The starting design is a 93-residue minibinder modelled against a nitroreductase from Pseudonocardiaceae.

Target sequence: MYRTVLEVVGTNDDEYVVVAGLGAGADWFRNIQARPPVEVIVGRCRFPAEHRVLGEDEAVAVIAGYEHRNRLAGPLVRFALGKLLGWRYDGSDLARRRMAIQLPLVGLRPRS

Starting design: DEEVIDVGSDDDDDDDDDDDDDTAEVVYPGPGPDDVSAYWDTDAKTGTATFRLRGRRYKLVFRGANTPANRLFFHYLAAEAIRRIKRRLAAAQ

Predicted starting complex, target first:
């Protein structure tokens, strides 16, 4: 079994939206697309999960919300995103949309 | 034999949220193309990634407050460290 830690950039009801894992930009993403994750752990919650890849418009909205919630450290957040992306992320609508295309956002929720 | 990579500033006074809901661990079956397993040690002042590449264990340590910017930056550092080590190992073949 493999595991990776992901940043939660958004939540909605029982769904957690995550972005890119550590060092395995494709590995965890490819593996969960081939078959569902065995388990997801968030806080004290542990559950078998299903996933979906967010569409571009929804991903842009989630990223914008994440930036807004962290606006007091906005320049540092934008700097770190730029490092992950490999280009200067200035927080503009165009940059956010480019990010959404380059880094898939994945919704994780309990499997029923 | 373990290679330890120590990065980040020794900054101990940032106010942060110690809310475990800021990160998620995904447990998934293999195969991966390499024996890579990574996780975050979520102590408020230290991020840790441990991974194994071709039988050798590596540990990346980031010191800093547990903030969104620091977590994102640590993801970048871990990804870069893994890429650099993989490139080094491939060149030695």
């Amino acid at each position: 079994m493999y595991r990776t830690v992901l940043e939660v950039v958004g939540t909605n009801d029982d769904e957690y939206v995550v972005v890119a894992g550590l060092g395995a930009g494709a590995d965890w993403f490819r593996n969960i697309q081939a078959r569902p994750p065995v388990e997801v752990i968030v806080g004290r919650c542990r559950f078998p999960a299903e996933h979906r890849v967010l569409g571009e418009d929804e991903a842009v909205a989630v990223i914008a919300g994440y930036e807004h919630r962290n606006r007091l450290a906005g320049p540092l957040v934008r700097f770190a995103l730029g490092k992950l992306l490999g280009w200067r992320y200035d927080g503009s609508d165009l940059a956010r949309r480019r990010m959404a295309i380059q880094l898939p956002l994945v919704g994780l929720r309990p499997r029923s | 034999d373990e290679e330890v990579i120590d990065v980040g500033s020794d900054d101990d006074d940032d106010d942060d949220d110690d809310d475990d809901d800021d990160t998620a661990e995904v447990v998934y079956p293999g195969p991966g193309p390499d024996d890579v397993s990574a996780y975050w040690d979520t102590d408020a002042k230290t991020g840790t990634a441990t991974f194994r590449l071709r039988g050798r264990r590596y540990k990346l340590v980031f010191r800093g407050a547990n903030t969104p910017a620091n977590r994102l930056f640590f993801h970048y550092l871990a990804a870069e460290a893994i890429r650099r080590i993989k490139r080094r190992l491939a060149a030695a073949q």

The binder's second strand, T23 to Y28, forms backbone hydrogen bonds with target Y2, T4 and L6 on one side and V38, E39 and I41 on the other. A binder helix sets L72, F73 and Y76 against the target's helical surface around A80 to L84. Salt bridges join binder E25 to target R3 and binder R71 to target E7.

All structures and binding changes are computed, not measured. Each trial mutates the binder's parent sequence, the best design at that point.

## Trial 1: S37R and L72E

The model estimates that S37R with L72E greatly diminishes binding. Binder S37 only grazes target R3, but L72 nestles among target E7, Y66, A80, L81 and L84. Burying a charge in this mostly hydrophobic patch is probably costly, although the variant cannot be placed reliably.

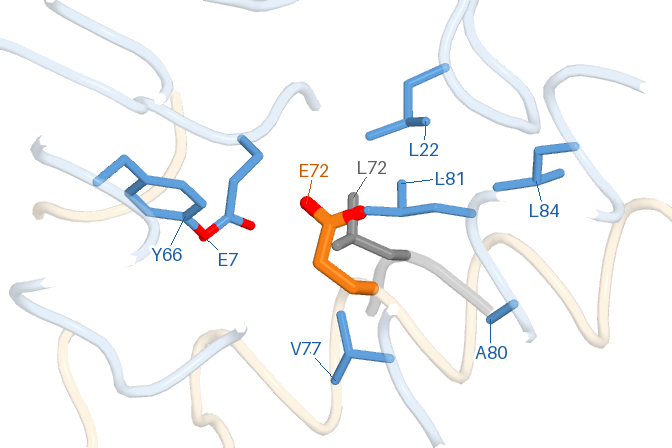
L72E, with the old side chain gray, the new one orange, and target residues including Y66, L81 and L84 blue. Throughout, dashed lines are the polar contacts of just the one model drawn; the text follows the consensus of the predictions, so the two can differ.

## Trial 2: P31R and L72R

The P31R/L72R variant, modelled with the target, appears to be a far weaker binder. Its placement is also uncertain. Binder P31 originally just brushes target N31, so charge at position 72, now positive, is again the likelier cause.

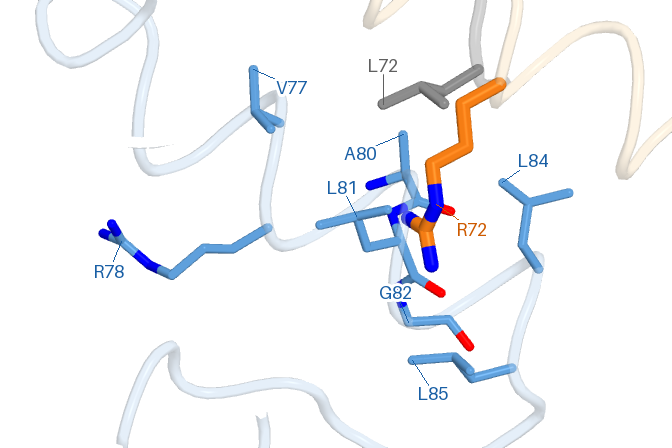
L72R overlaid on the earlier pose, near target A80, L81 and L84.

## Trial 3: D22H and A38T

D22H and A38T essentially leave predicted binding as it was. Binder H22 keeps the backbone hydrogen bond to target V8, which needs no particular side chain. On the third strand, threonine meets target V5 more fully than alanine, without evident benefit.

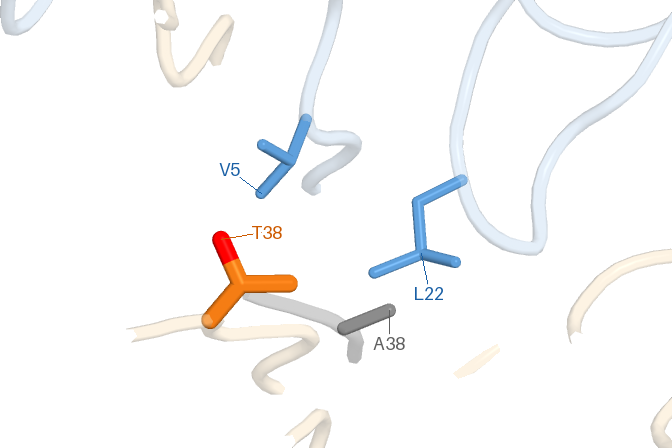
A38T near target V5 and L22, with the old binder overlaid on the new pose.

## Trial 4: A38L and L77Y

Scoring A38L with L77Y predicts better binding. Where alanine skims the target, binder L38 rests against target T4 and forms backbone hydrogen bonds with R3 and V5. Helix position 77 has no persistent target contact before or after, so added strand pairing plausibly explains the gain, though neither mutation is tested alone. Both enter the parent sequence.

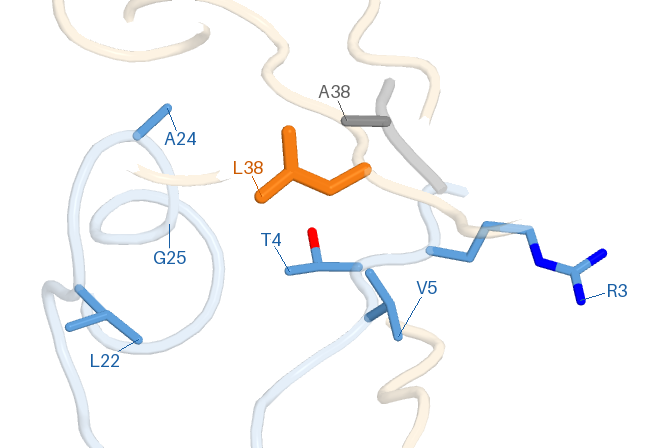
A38L beside target R3, T4 and V5.

## Trial 5: E25S and D35Y

Carrying E25S and D35Y, the binder is expected to bind like the parent sequence. Serine replaces the salt bridge to target R3 with a hydrogen bond. The loop tyrosine still touches target Y2 but loses aspartate's hydrogen bond. New contacts with target V38 and A24 may compensate.

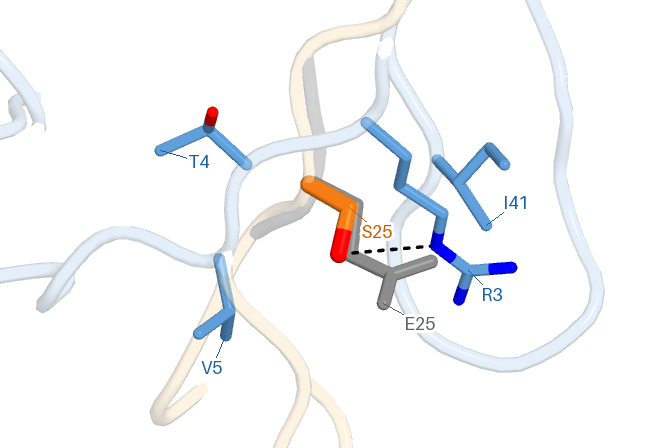
E25S beside target R3, V5 and I41.

## Trial 6: D35Y and H75Y

The model estimates that D35Y with H75Y leaves binding about unchanged. Helix position 75 trades a hydrogen bond to the backbone of target L22 for one to E7, while binder position 35 loses its hold on target Y2. These changes may cancel.

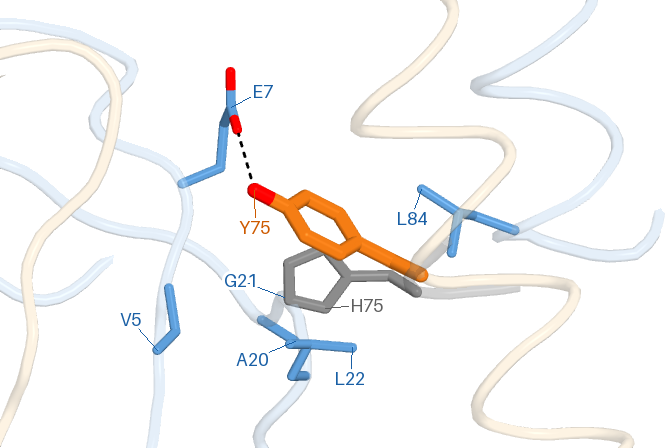
H75Y near target E7, G21 and L22.

## Trial 7: E25H and Y76L

In the modelled complex, the E25H/Y76L variant appears to bind far more weakly. Histidine stays against target R3 without the salt bridge, and the smaller leucine retains target L84 but loses K83. Because trial 5 tolerates losing that bridge, suspicion leans toward Y76L, although histidine may contribute.

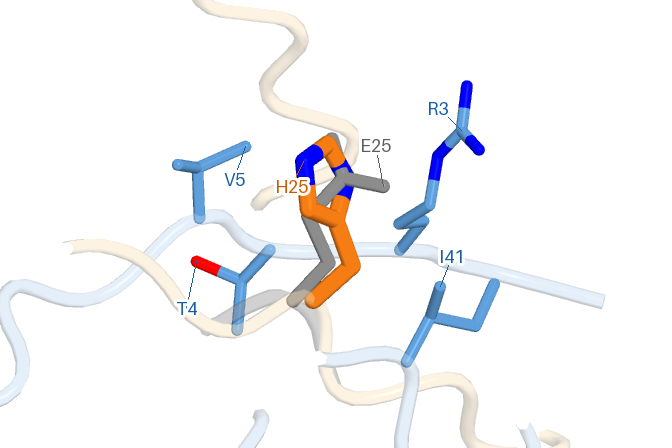
E25H beside target R3, V5 and I41.

## Trial 8: D21R and L72I

The net effect of D21R and L72I is to boost predicted binding. Loop position 21 still touches target V42, and isoleucine keeps leucine's hydrophobic contacts with target A80, L81 and L84. Binder G30 gains a backbone hydrogen bond to target N31, but contacts at the mutated sites do not explain the improvement. Both mutations are carried forward.

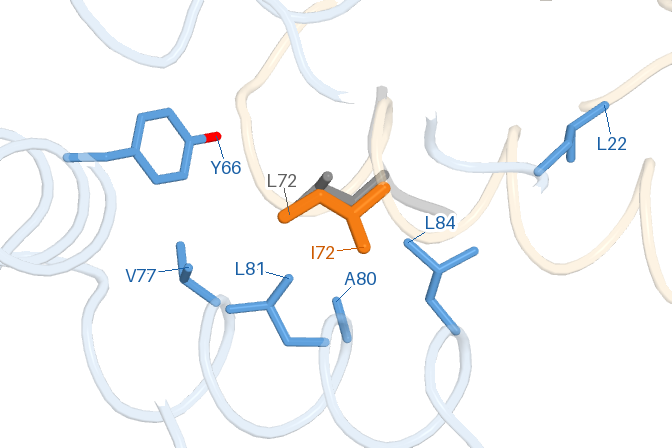
L72I among target A80, L81 and L84.

## Trial 9: I72L and H75Y

Scoring I72L with H75Y predicts poorer binding. The restored leucine touches the same target residues as isoleucine, while position 75 exchanges a hydrogen bond to the backbone of target V5 for one to E7. Altered helix fit may be responsible, but the contacts do not single out either mutation.

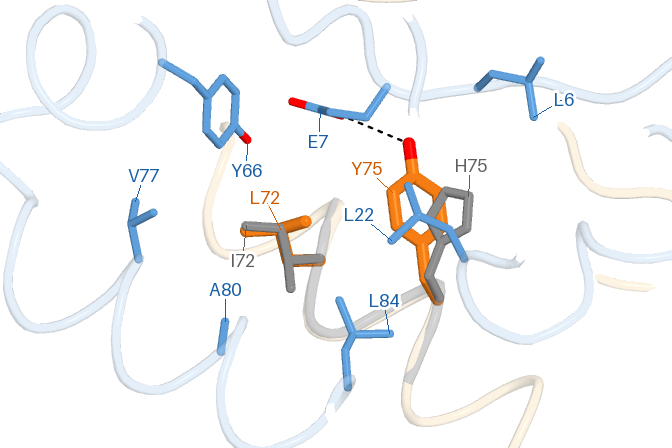
I72L and H75Y near target E7, A80 and L84.

## Trial 10: D22I and F73N

With D22I and F73N, the binder is expected to bind far worse than the parent sequence. Binder F73 covers target L76, F79 and A80, and asparagine's hydrogen bond to target K83 probably cannot replace that hydrophobic burial. Binder I22 keeps the backbone bond to target V8, but its loop loses target V42 and G43, another possible cost.

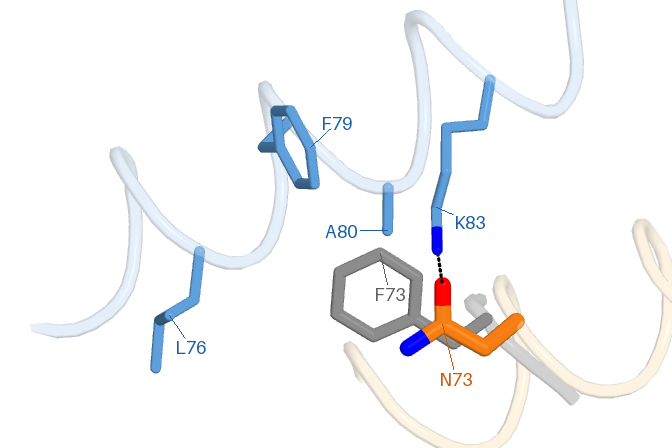
F73N near target L76, F79, A80 and K83.

## Trial 11: D35E and F73Y

The model estimates little change in binding from D35E with F73Y. Glutamate loses the hydrogen bond to target Y2 but remains against it. Tyrosine gives up target L76 yet keeps a ring on F79 and A80, which apparently suffices.

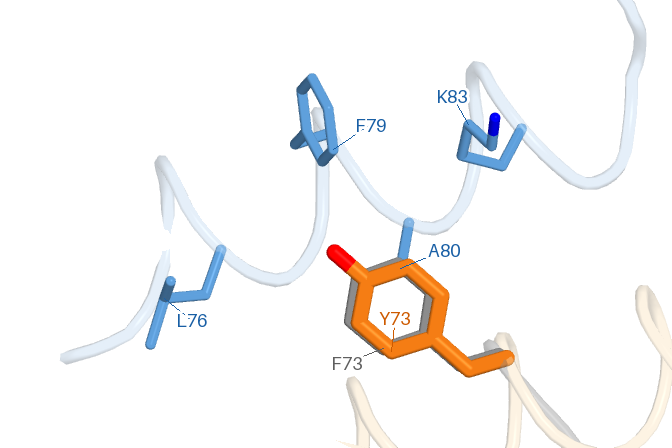
F73Y near target L76, F79 and A80.

## Trial 12: I72L and F73L

The modelled I72L/F73L variant seems no different as a binder. Binder L72 trades target L84 for Y66, and binder L73 meets target A80 and K83 while losing L76 and F79. Hydrophobic character may therefore matter more than aromaticity at 73, and any advantage of isoleucine at 72 seems to depend on context.

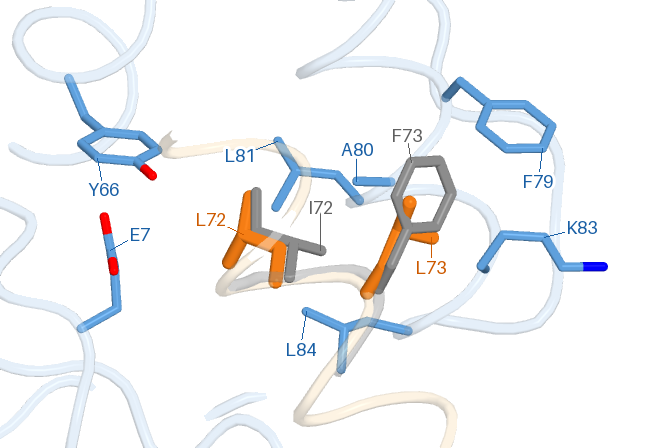
I72L and F73L near target Y66, A80, L81 and K83.

## Trial 13: P33N and Y76E

Together, P33N and Y76E sharply reduce predicted binding. Loop position 33 has only glancing contact either way, though nearby hydrogen bonds to target Y2 and D27 disappear. Glutamate still reaches target K83 and L84. Read alongside trial 7, this suggests that tyrosine's broad ring suits their nonpolar carbons better, despite lysine's positive charge.

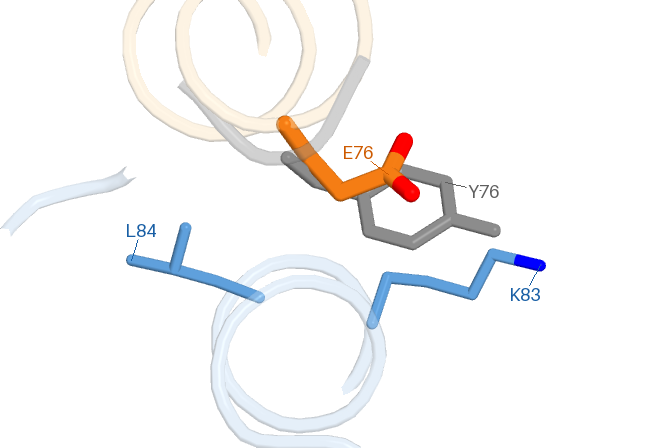
Y76E beside target K83 and L84.

## Trial 14: E25R and Y28F

Scoring E25R with Y28F predicts weaker binding. Arginine loses the salt bridge to target R3, which it may repel. Phenylalanine, lacking tyrosine's hydroxyl, keeps the strand's backbone bond to target Y2 but shifts from W28 and N31 to I32 and P37. Either change could account for the decline.

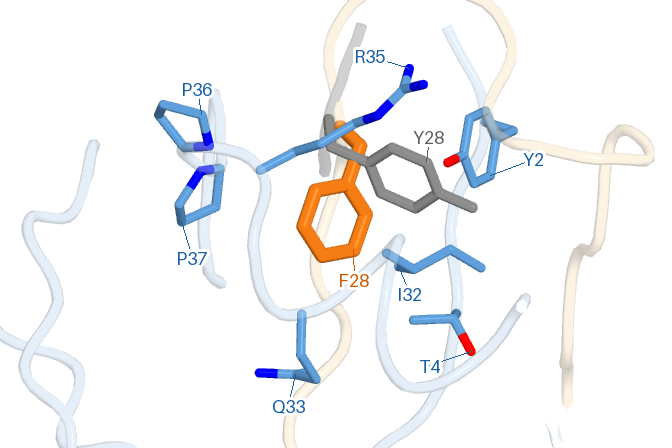
Y28F near target Y2, I32 and P37.

## Trial 15: A24L and D35I

Carrying A24L and D35I, the binder is predicted to bind worse than the parent sequence. Leucine keeps alanine's backbone bond to target L6 and reaches a hydrophobic cluster including Y16, V18, V40 and L108. However, binder D20 and R21 lose target G43 and V42, suggesting that the extra bulk displaces their loop. Isoleucine also forfeits the hydrogen bond to target Y2.

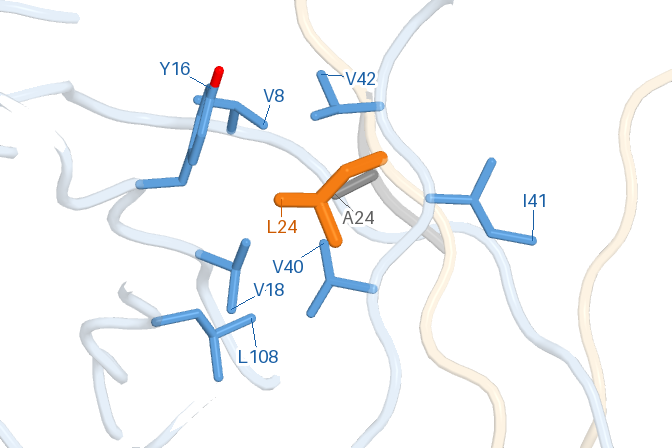
A24L among target Y16, V18, V40 and L108.

## Trial 16: A24V and P33E

The model estimates that A24V with P33E diminishes binding. Valine adds contacts with target Y16 and V42, and binder E33 gains a backbone hydrogen bond to target D27. Yet binder D20 and R21 again lose their partners, consistent with crowding at position 24.

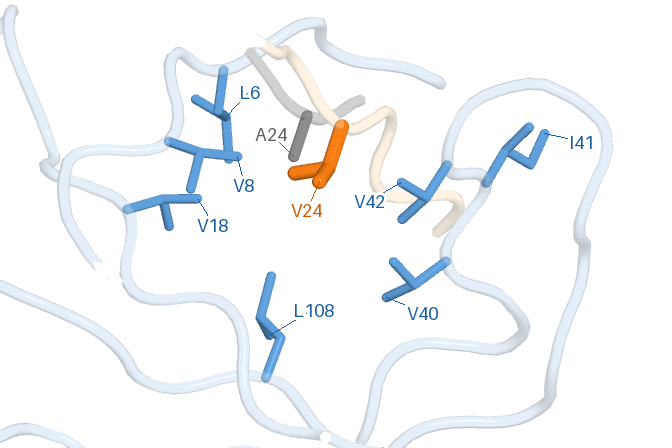
A24V near target L6, V18 and V42.

## The final design and what the target favors

The best design comes from trial 8 and carries D21R, A38L, L72I and L77Y. It is predicted to bind far better than the starting design, and its interface is modelled with confidence.

Final design: DEEVIDVGSDDDDDDDDDDDRDTAEVVYPGPGPDDVSLYWDTDAKTGTATFRLRGRRYKLVFRGANTPANRIFFHYYAAEAIRRIKRRLAAAQ

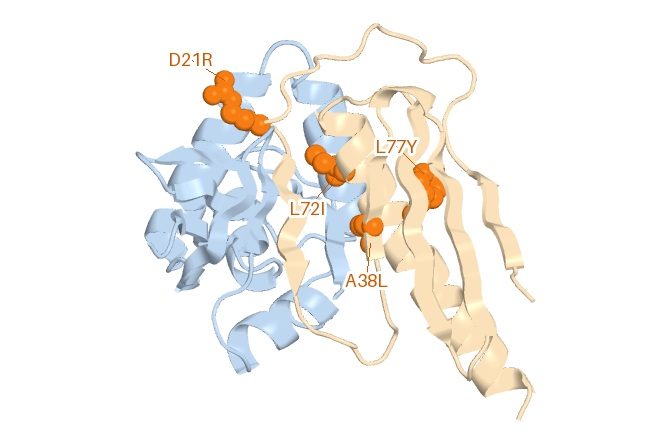
The final complex, with the target pale blue, the binder pale orange and the mutated side chains as orange spheres.

Because the mutations come in pairs, individual preferences remain inferences. The predictions favor backbone pairing along binder residues 22 to 28, supplemented by L38 alongside target R3 to V5. They favor a small alanine at binder position 24, tyrosine at 28, and glutamate or serine at 25 to bond with target R3. Position 35 accepts aspartate, glutamate or tyrosine.

On the binder helix, the predictions favor hydrophobic side chains facing target L76 to L84: isoleucine or, in some contexts, leucine at 72, an aromatic residue or leucine at 73, and tyrosine at 76. They disfavor charge at 72, a small polar residue at 73, loss of the ring at 76, and extra bulk at 24, where added contacts coincide with a loosened neighbouring loop.